# Design review: an antibody Fv against a DUF6950 protein

The binder covers two neighbouring patches on the DUF6950 domain-containing protein of Pseudosulfitobacter pseudonitzschiae: a loop carrying a glutamate near the start of the chain, and a later stretch rich in arginine and threonine. All structures and binding outcomes here come from computation, and none has been measured.

Target sequence: MTGIARLPDWRQRLQTYIQDVSRTPFEEGVNDCALFLAGGVAAMTGVDYGAPFRGRYTTIRGGLRVLRRAGFEDHVALAQHHLAAKPVAFANVGDGAIVLSGNERALGIVQGPNVFVLRPEGLGHVPLAAAHSVLVV

Starting Fv: VH: QVQLVQSGAEVKKPGASVKVSCKASGYSFTLSMMHWVRQAPGQRPEWMGWILVKYGVTKYSQKFQDRVNLTRDTSASTVFMELINLRFEDTAIYYCIRSHGEHPWGQGTLVTVSS VL: EIVLTQSPLSLPVTLGQPASISCRSSQDLSEGPSGNSLNWFQQRPGQSPRRLIYKASNRDSGVPDRFSGSGSGTDFTLRISRVEAEDIGVYYCMQYYDPPLTFGQGTRLEIK

Backbone model:
Amino acid sequence: MTGIARLPDWRQRLQTYIQDVSRTPFEEGVNDCALFLAGGVAAMTGVDYGAPFRGRYTTIRGGLRVLRRAGFEDHVALAQHHLAAKPVAFANVGDGAIVLSGNERALGIVQGPNVFVLRPEGLGHVPLAAAHSVLVV
Amino acid sequence: QVQLVQSGAEVKKPGASVKVSCKASGYSFTLSMMHWVRQAPGQRPEWMGWILVKYGVTKYSQKFQDRVNLTRDTSASTVFMELINLRFEDTAIYYCIRSHGEHPWGQGTLVTVSS
Amino acid sequence: EIVLTQSPLSLPVTLGQPASISCRSSQDLSEGPSGNSLNWFQQRPGQSPRRLIYKASNRDSGVPDRFSGSGSGTDFTLRISRVEAEDIGVYYCMQYYDPPLTFGQGTRLEIK
Repeated sequence: MTGIARLPDWRQRLQTYIQDVSRTPFEEGVNDCALFLAGGVAAMTGVDYGAPFRGRYTTIRGGLRVLRRAGFEDHVALAQHHLAAKPVAFANVGDGAIVLSGNERALGIVQGPNVFVLRPEGLGHVPLAAAHSVLVV
Repeated sequence: QVQLVQSGAEVKKPGASVKVSCKASGYSFTLSMMHWVRQAPGQRPEWMGWILVKYGVTKYSQKFQDRVNLTRDTSASTVFMELINLRFEDTAIYYCIRSHGEHPWGQGTLVTVSS
Repeated sequence: EIVLTQSPLSLPVTLGQPASISCRSSQDLSEGPSGNSLNWFQQRPGQSPRRLIYKASNRDSGVPDRFSGSGSGTDFTLRISRVEAEDIGVYYCMQYYDPPLTFGQGTRLEIK
């Protein structure tokens, strides 16, 4: 669960990744809410837990079908499979976060007092205090 | 605005291969999915596959999976479609298409397969 | 793979009159609140196809408001409220619900 270590220059890699995402249009299967945290983990650790799912779907339902065929209810379940949980009080920059966005669970990346989240309208953020749990990266 | 400029028309013999280039200009080349579609005379467009430019990850139509290869050269802002073992029925206009934004199509590349 | 069936395949029309083109999908294309994964394209003579409508009903930028899309699930319609001479060409529906991406046969719009 926690056998993946961050690279020595993970801060720079994460900053570059967030910049790339902020400049990239939202597109299912390319730059979307299901792959956002996986891309951040890949940037920080070199390991992409989302790799089996990249480029495999073009719609929200298509992404769910691919995940469910692989045994995961949704993208949050996939992340929880790969990343251990810890209390929000112990969040570090770069950790994953499970937040509520409307009636849906969403994945974010901790950036200090805020959590970055990727939505169809683009990259945004929510307060860390609003996170339900943190996923160890 | 993104523009897609393709390589020129080609005439090939059966059994040969062709490699069509598609050069992008504009924002977000490495951050996009590029599709390839062909259209034989008087026929509907036919999807051949896509490439996630950043990762080089491809998905191919089963019809073309054994004969098509999509690649990219990010330093040249260019994607490539190679089709091998050409047949008479491969005569078509081949288009590259950016999947995001206004979905611009390249101008098309006529590939003619004749003996 | 998902089959799209257009009707009619040939549509002669008088200038200024309405035109309707049907597209039927072999599978449900709905994405719930996200709409339907179906686009409409126009191909004028000698040109590349151009997207008119995305997600079944949303008009693309620069597309005249005489074009509209409707339908959901398996049945979709492209409507031109008043046909103009520049509308001559072939119209295709396309689905991106599930790969392989597929097109309808096309509807050739012609002036009577």

The prefixes H: and L: mark the binder's heavy and light chains, and unprefixed residues are the target's. Numbering is sequential along each chain.

At the start, CDR-H1 and CDR-H3 meet the first patch at T24, P25, E27 and V30. On the second, CDR-H2 lies against R54, G55 and T58, while the light chain reaches T58, T59, R61 and R65.

1. L:E31→Q, in CDR-L1, scores below the starting design, which remains the working design. The glutamate hydrogen-bonds to T59 and the backbone of R61, whereas the mutant cannot be placed reliably. Glutamine has the same reach without the charge, so the charge probably matters.

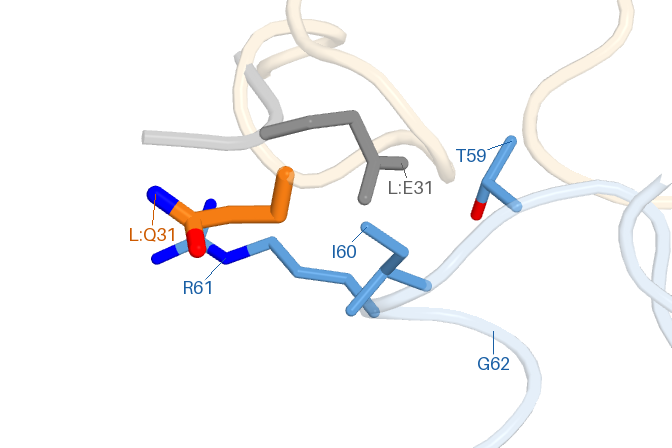
L:E31→Q laid onto the earlier pose near T59, I60 and R61, with the old side chain gray, the new one orange and target residues blue. Throughout, dashed lines are the polar contacts of just the one model drawn; the description keeps to bonds found in a majority of the models.

2. L:E31→D scores far above the start and becomes the working design. Aspartate gives up the hydrogen bond to T59, but rests against T59 and I60 and bonds to the backbones of both I60 and R61. A short carboxylate plausibly suits the exposed amides where this helix begins. Nearby, L:S30 gains a bond to R61 and L:P33 meets I60, while L:Y97 loses its backbone bond to R65.

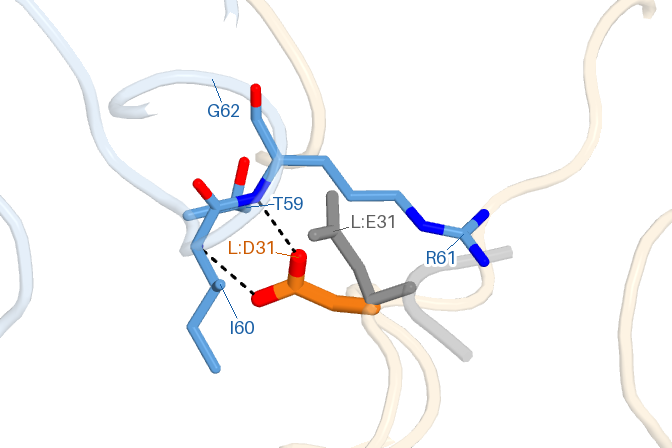
L:E31→D beside T59, I60, R61 and G62.

3. H:S28→N, H:H100→P and L:S37→F together score far below the working design and are dropped. The histidine in CDR-H3 lies against P25 and E27, while the heavy and light serines only graze R23 and T59, respectively. With no dependable pose for the mutant, the loss cannot be assigned to one edit.

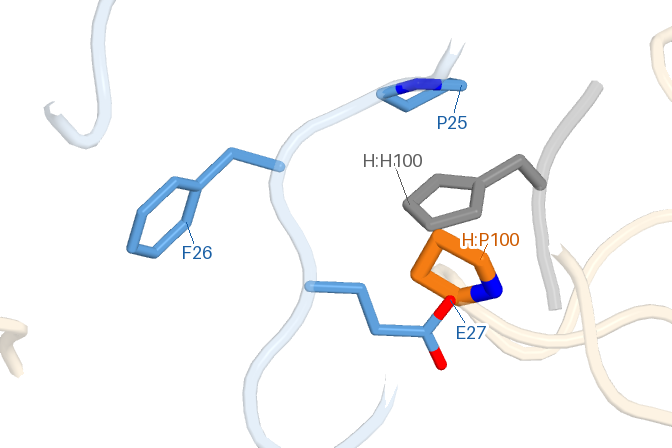
H:H100→P laid onto the earlier pose beside P25, F26 and E27.

4. The mutant with H:L31→D and H:S99→I scores below the working design. In CDR-H1, leucine touches D20 and T24, but aspartate keeps only T24 and may be repelled by D20. In CDR-H3, isoleucine cannot make serine's hydrogen bond to E27. Either change could be responsible, and neither is kept.

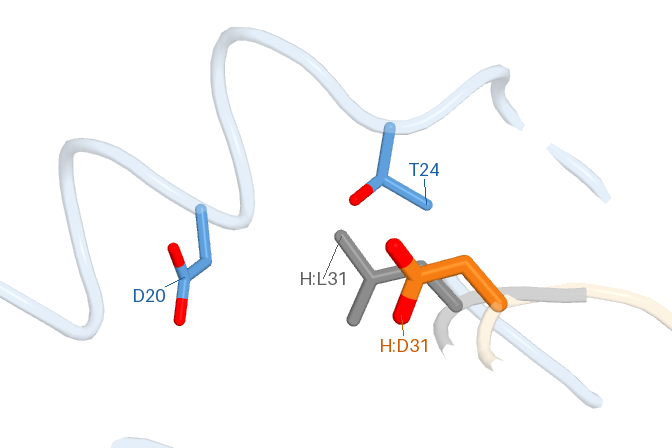
H:L31→D with D20 and T24.

5. Pairing L:S37→F with L:P99→Y scores above the working design, and both carry forward. Phenylalanine in CDR-L1 turns a glancing contact with T59 into packing, and tyrosine in CDR-L3 reaches T58 where proline had no lasting contact. The rings seem to fill space over the threonines, though their shares are unresolved. CDR-H1 also gains contacts with Y17, V21 and R23, while H:W50 loses its bond to G55 and its contact with T58.

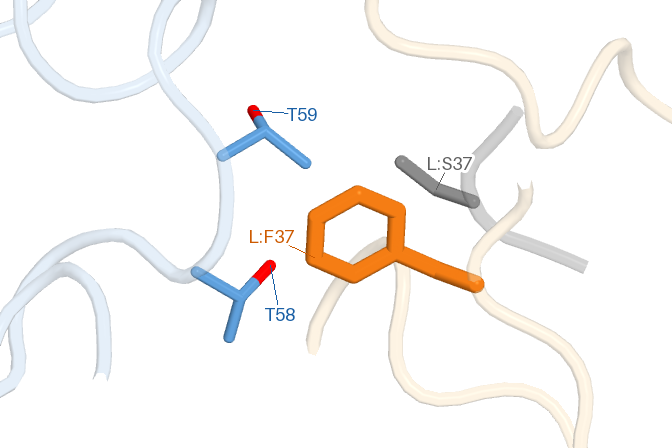
L:S37→F next to T58 and T59.

6. With H:S28→N, H:H100→P and L:G32→L, the mutant scores far below the working design and is set aside. Before the edits, H:S28 rests on R23, H:H100 hydrogen-bonds to E27, and L:G32 skims R61. Afterwards no trustworthy pose emerges. Suspicion falls on the two heavy-chain edits shared with mutant 3.

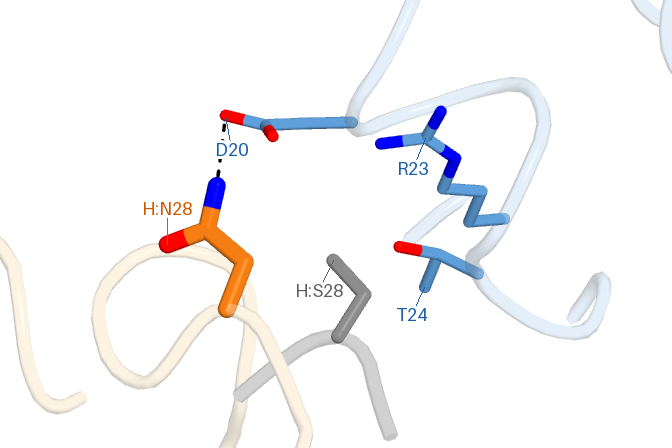
H:S28→N among D20, R23 and T24.

7. H:Y55→L, in CDR-H2, scores far below the working design, so tyrosine stays. It both lies against R54 and hydrogen-bonds to it, while the leucine mutant has no reliable placement. The arginine may favor a flat ring, a hydroxyl or both, and leucine offers neither.

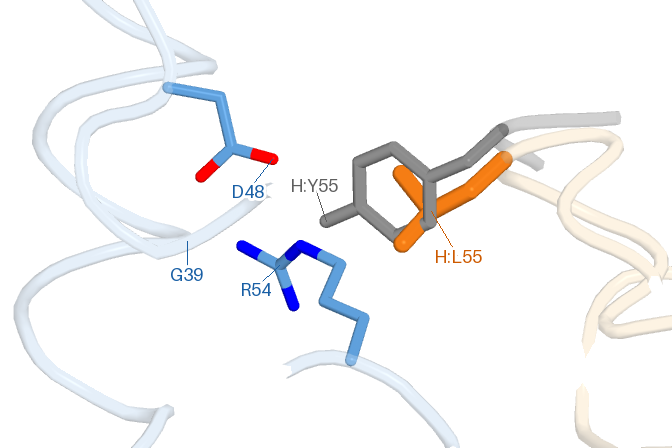
H:Y55→L laid onto the earlier pose near G39, D48 and R54.

8. H:T30→S with H:V53→I scores above the working design and replaces it. Serine in CDR-H1 hydrogen-bonds to D20, which threonine hardly reaches. That bond may help, but the edits are not tested separately. Neither valine nor isoleucine holds a steady target contact, so contacts cannot explain any contribution from that edit.

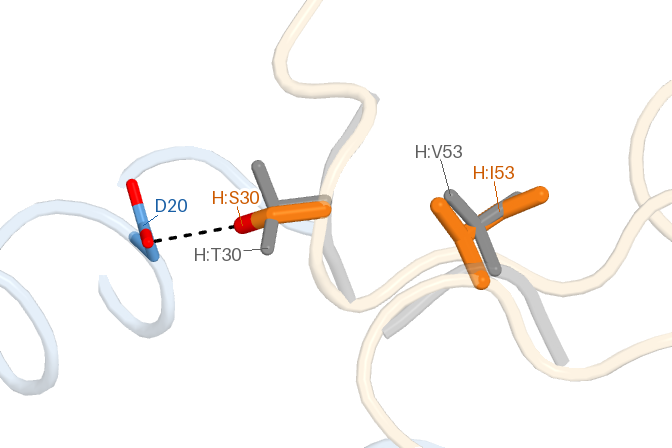
H:T30→S and H:V53→I shown with D20.

9. Combining H:L31→F and H:Y55→F scores far below the working design, which stands. Leucine fits against Y17, D20, V21 and T24, and tyrosine against R54; the mutant's pose is uncertain. Phenylalanine could be too bulky for the leucine's site, or the tyrosine's hydroxyl could be missed.

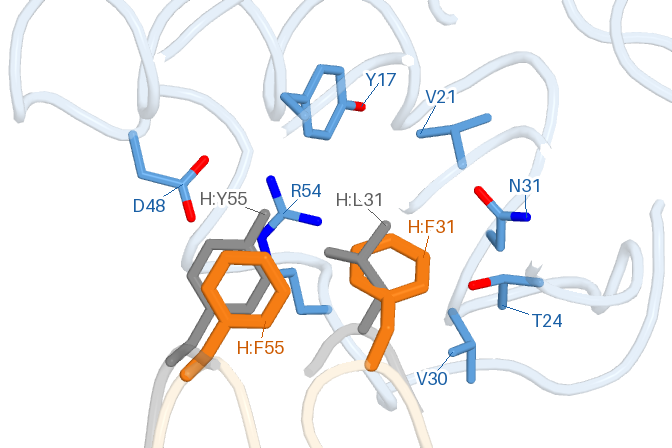
H:L31→F and H:Y55→F with target residues including Y17, V21, T24 and R54.

10. H:K54→R, L:S30→T and L:D98→E score above the working design as a set, and all are adopted. Arginine forms a salt bridge with D20 where lysine had no stable partner. Threonine keeps the backbone bond to R61, and glutamate, like aspartate, only brushes T58. H:S28 also gains a bond to T24. The salt bridge is a plausible contributor, though it is not isolated.

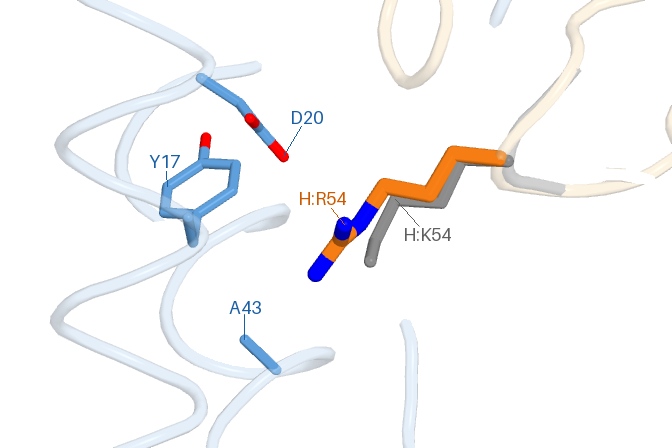
H:K54→R near Y17, D20 and A43.

11. L:E98→R, in CDR-L3, scores far below the working design and is discarded. Glutamate makes little direct contact, but arginine brings a positive charge close to R65, and the bond from H:S28 to T24 disappears. Repulsion is the likely cause, suggesting that charge matters even at the rim of the interface.

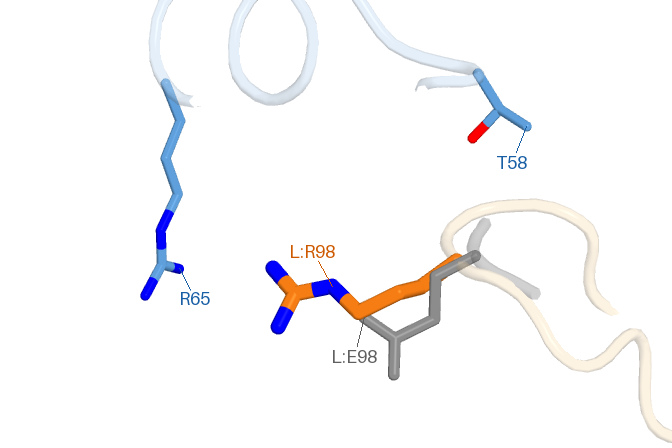
L:E98→R with T58 and R65.

12. H:S28→N plus L:G32→L scores about level with the working design, which is retained. Asparagine preserves the contacts with R23 and T24 and adds a hydrogen bond to D20. Leucine merely grazes I60, as glycine did R61. The extra bond brings no evident net gain.

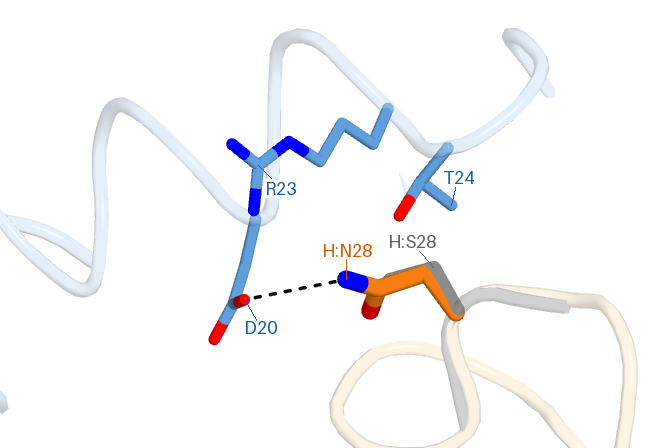
H:S28→N beside D20, R23 and T24.

13. L:Y99→S scores far below the working design and is not kept. Tyrosine covers T58, and with serine the Fv has no convincing pose. Together with mutant 5, this suggests that a large side chain is useful here, reaching where proline or serine may fall short.

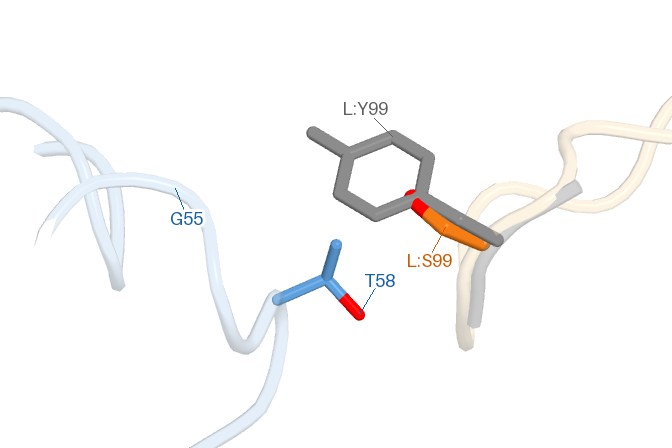
L:Y99→S laid onto the earlier pose near G55 and T58.

14. The pair H:S28→N and H:H100→P scores below the working design and is left behind. Asparagine trades the bond to T24 for one to D20, while proline loses histidine's bond to E27 and most of its contact. Since asparagine is tolerated in mutant 12 and every mutant with this proline falls, proline is the likelier cause, although it is never tried alone.

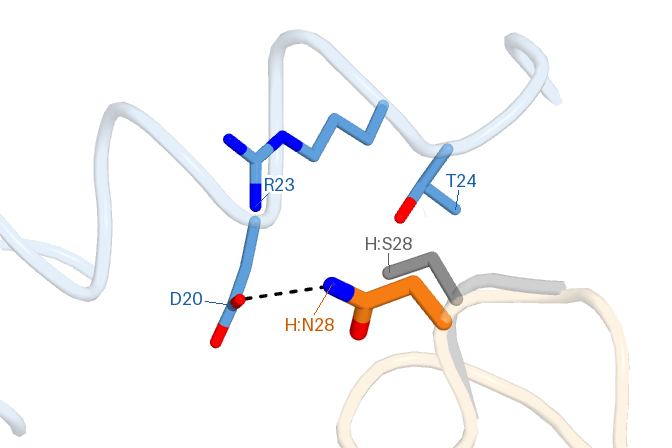
H:S28→N shown against D20, R23 and T24.

15. H:L31→N with H:R54→I scores far below the working design, and neither edit is taken up. Leucine's packing around Y17 and V21 and arginine's salt bridge to D20 both vanish, and the Fv adopts a different pose. There, asparagine makes a backbone-to-backbone bond with D48, and isoleucine lightly touches D48, A51 and the target's R54. The original pair probably helps hold the heavy chain on the helix bearing D20.

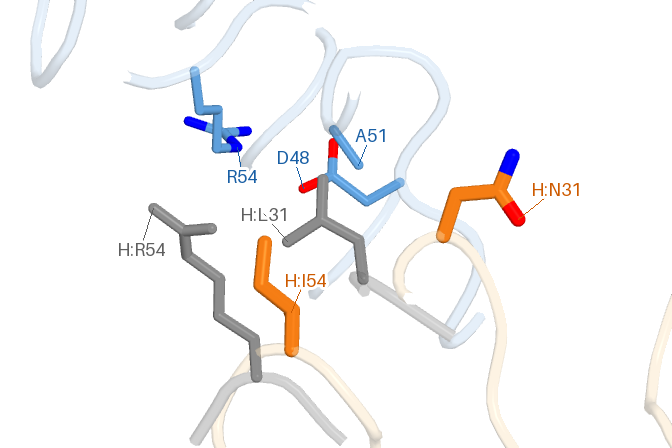
H:L31→N and H:R54→I near target D48, A51 and R54, with the old binder laid onto the new pose.

The best design overall is mutant 10, which scores far above the start and has a confidently predicted interface. It carries H:T30→S, H:V53→I, H:K54→R, L:S30→T, L:E31→D, L:S37→F, L:D98→E and L:P99→Y.

Final Fv: VH: QVQLVQSGAEVKKPGASVKVSCKASGYSFSLSMMHWVRQAPGQRPEWMGWILIRYGVTKYSQKFQDRVNLTRDTSASTVFMELINLRFEDTAIYYCIRSHGEHPWGQGTLVTVSS VL: EIVLTQSPLSLPVTLGQPASISCRSSQDLTDGPSGNFLNWFQQRPGQSPRRLIYKASNRDSGVPDRFSGSGSGTDFTLRISRVEAEDIGVYYCMQYYEYPLTFGQGTRLEIK

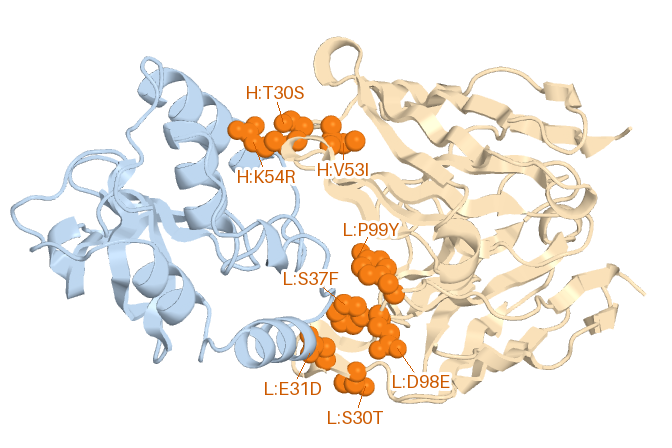
The whole final complex, with the target pale blue, the binder pale orange and side chains that differ from the start as orange spheres.

On the light chain, the predictions favor a short acid, L:D31, against the backbone of I60 and R61; this is the clearest gain from a single edit. They also favor aromatic cover for T58 and T59 from L:Y99 and L:F37, with firmer evidence for the tyrosine. L:Y96 and L:Y97 add backbone bonds to T58, but are never varied.

On the heavy chain, they favor an aliphatic H:L31 against Y17 and V21, a positive H:R54 opposite D20, and H:Y55 on the target's R54. E27 appears best served by hydrogen-bond donors, H:S99 and H:H100. Except for H:Y55, these preferences rest on combined edits.

The changes to avoid for predicted binding are a neutral amide replacing the acid at L:31, a positive charge at L:98 near R65, serine at L:99 and leucine at H:55. Proline at H:100 and polar or bulkier replacements for H:L31 also look unfavorable, with less certainty.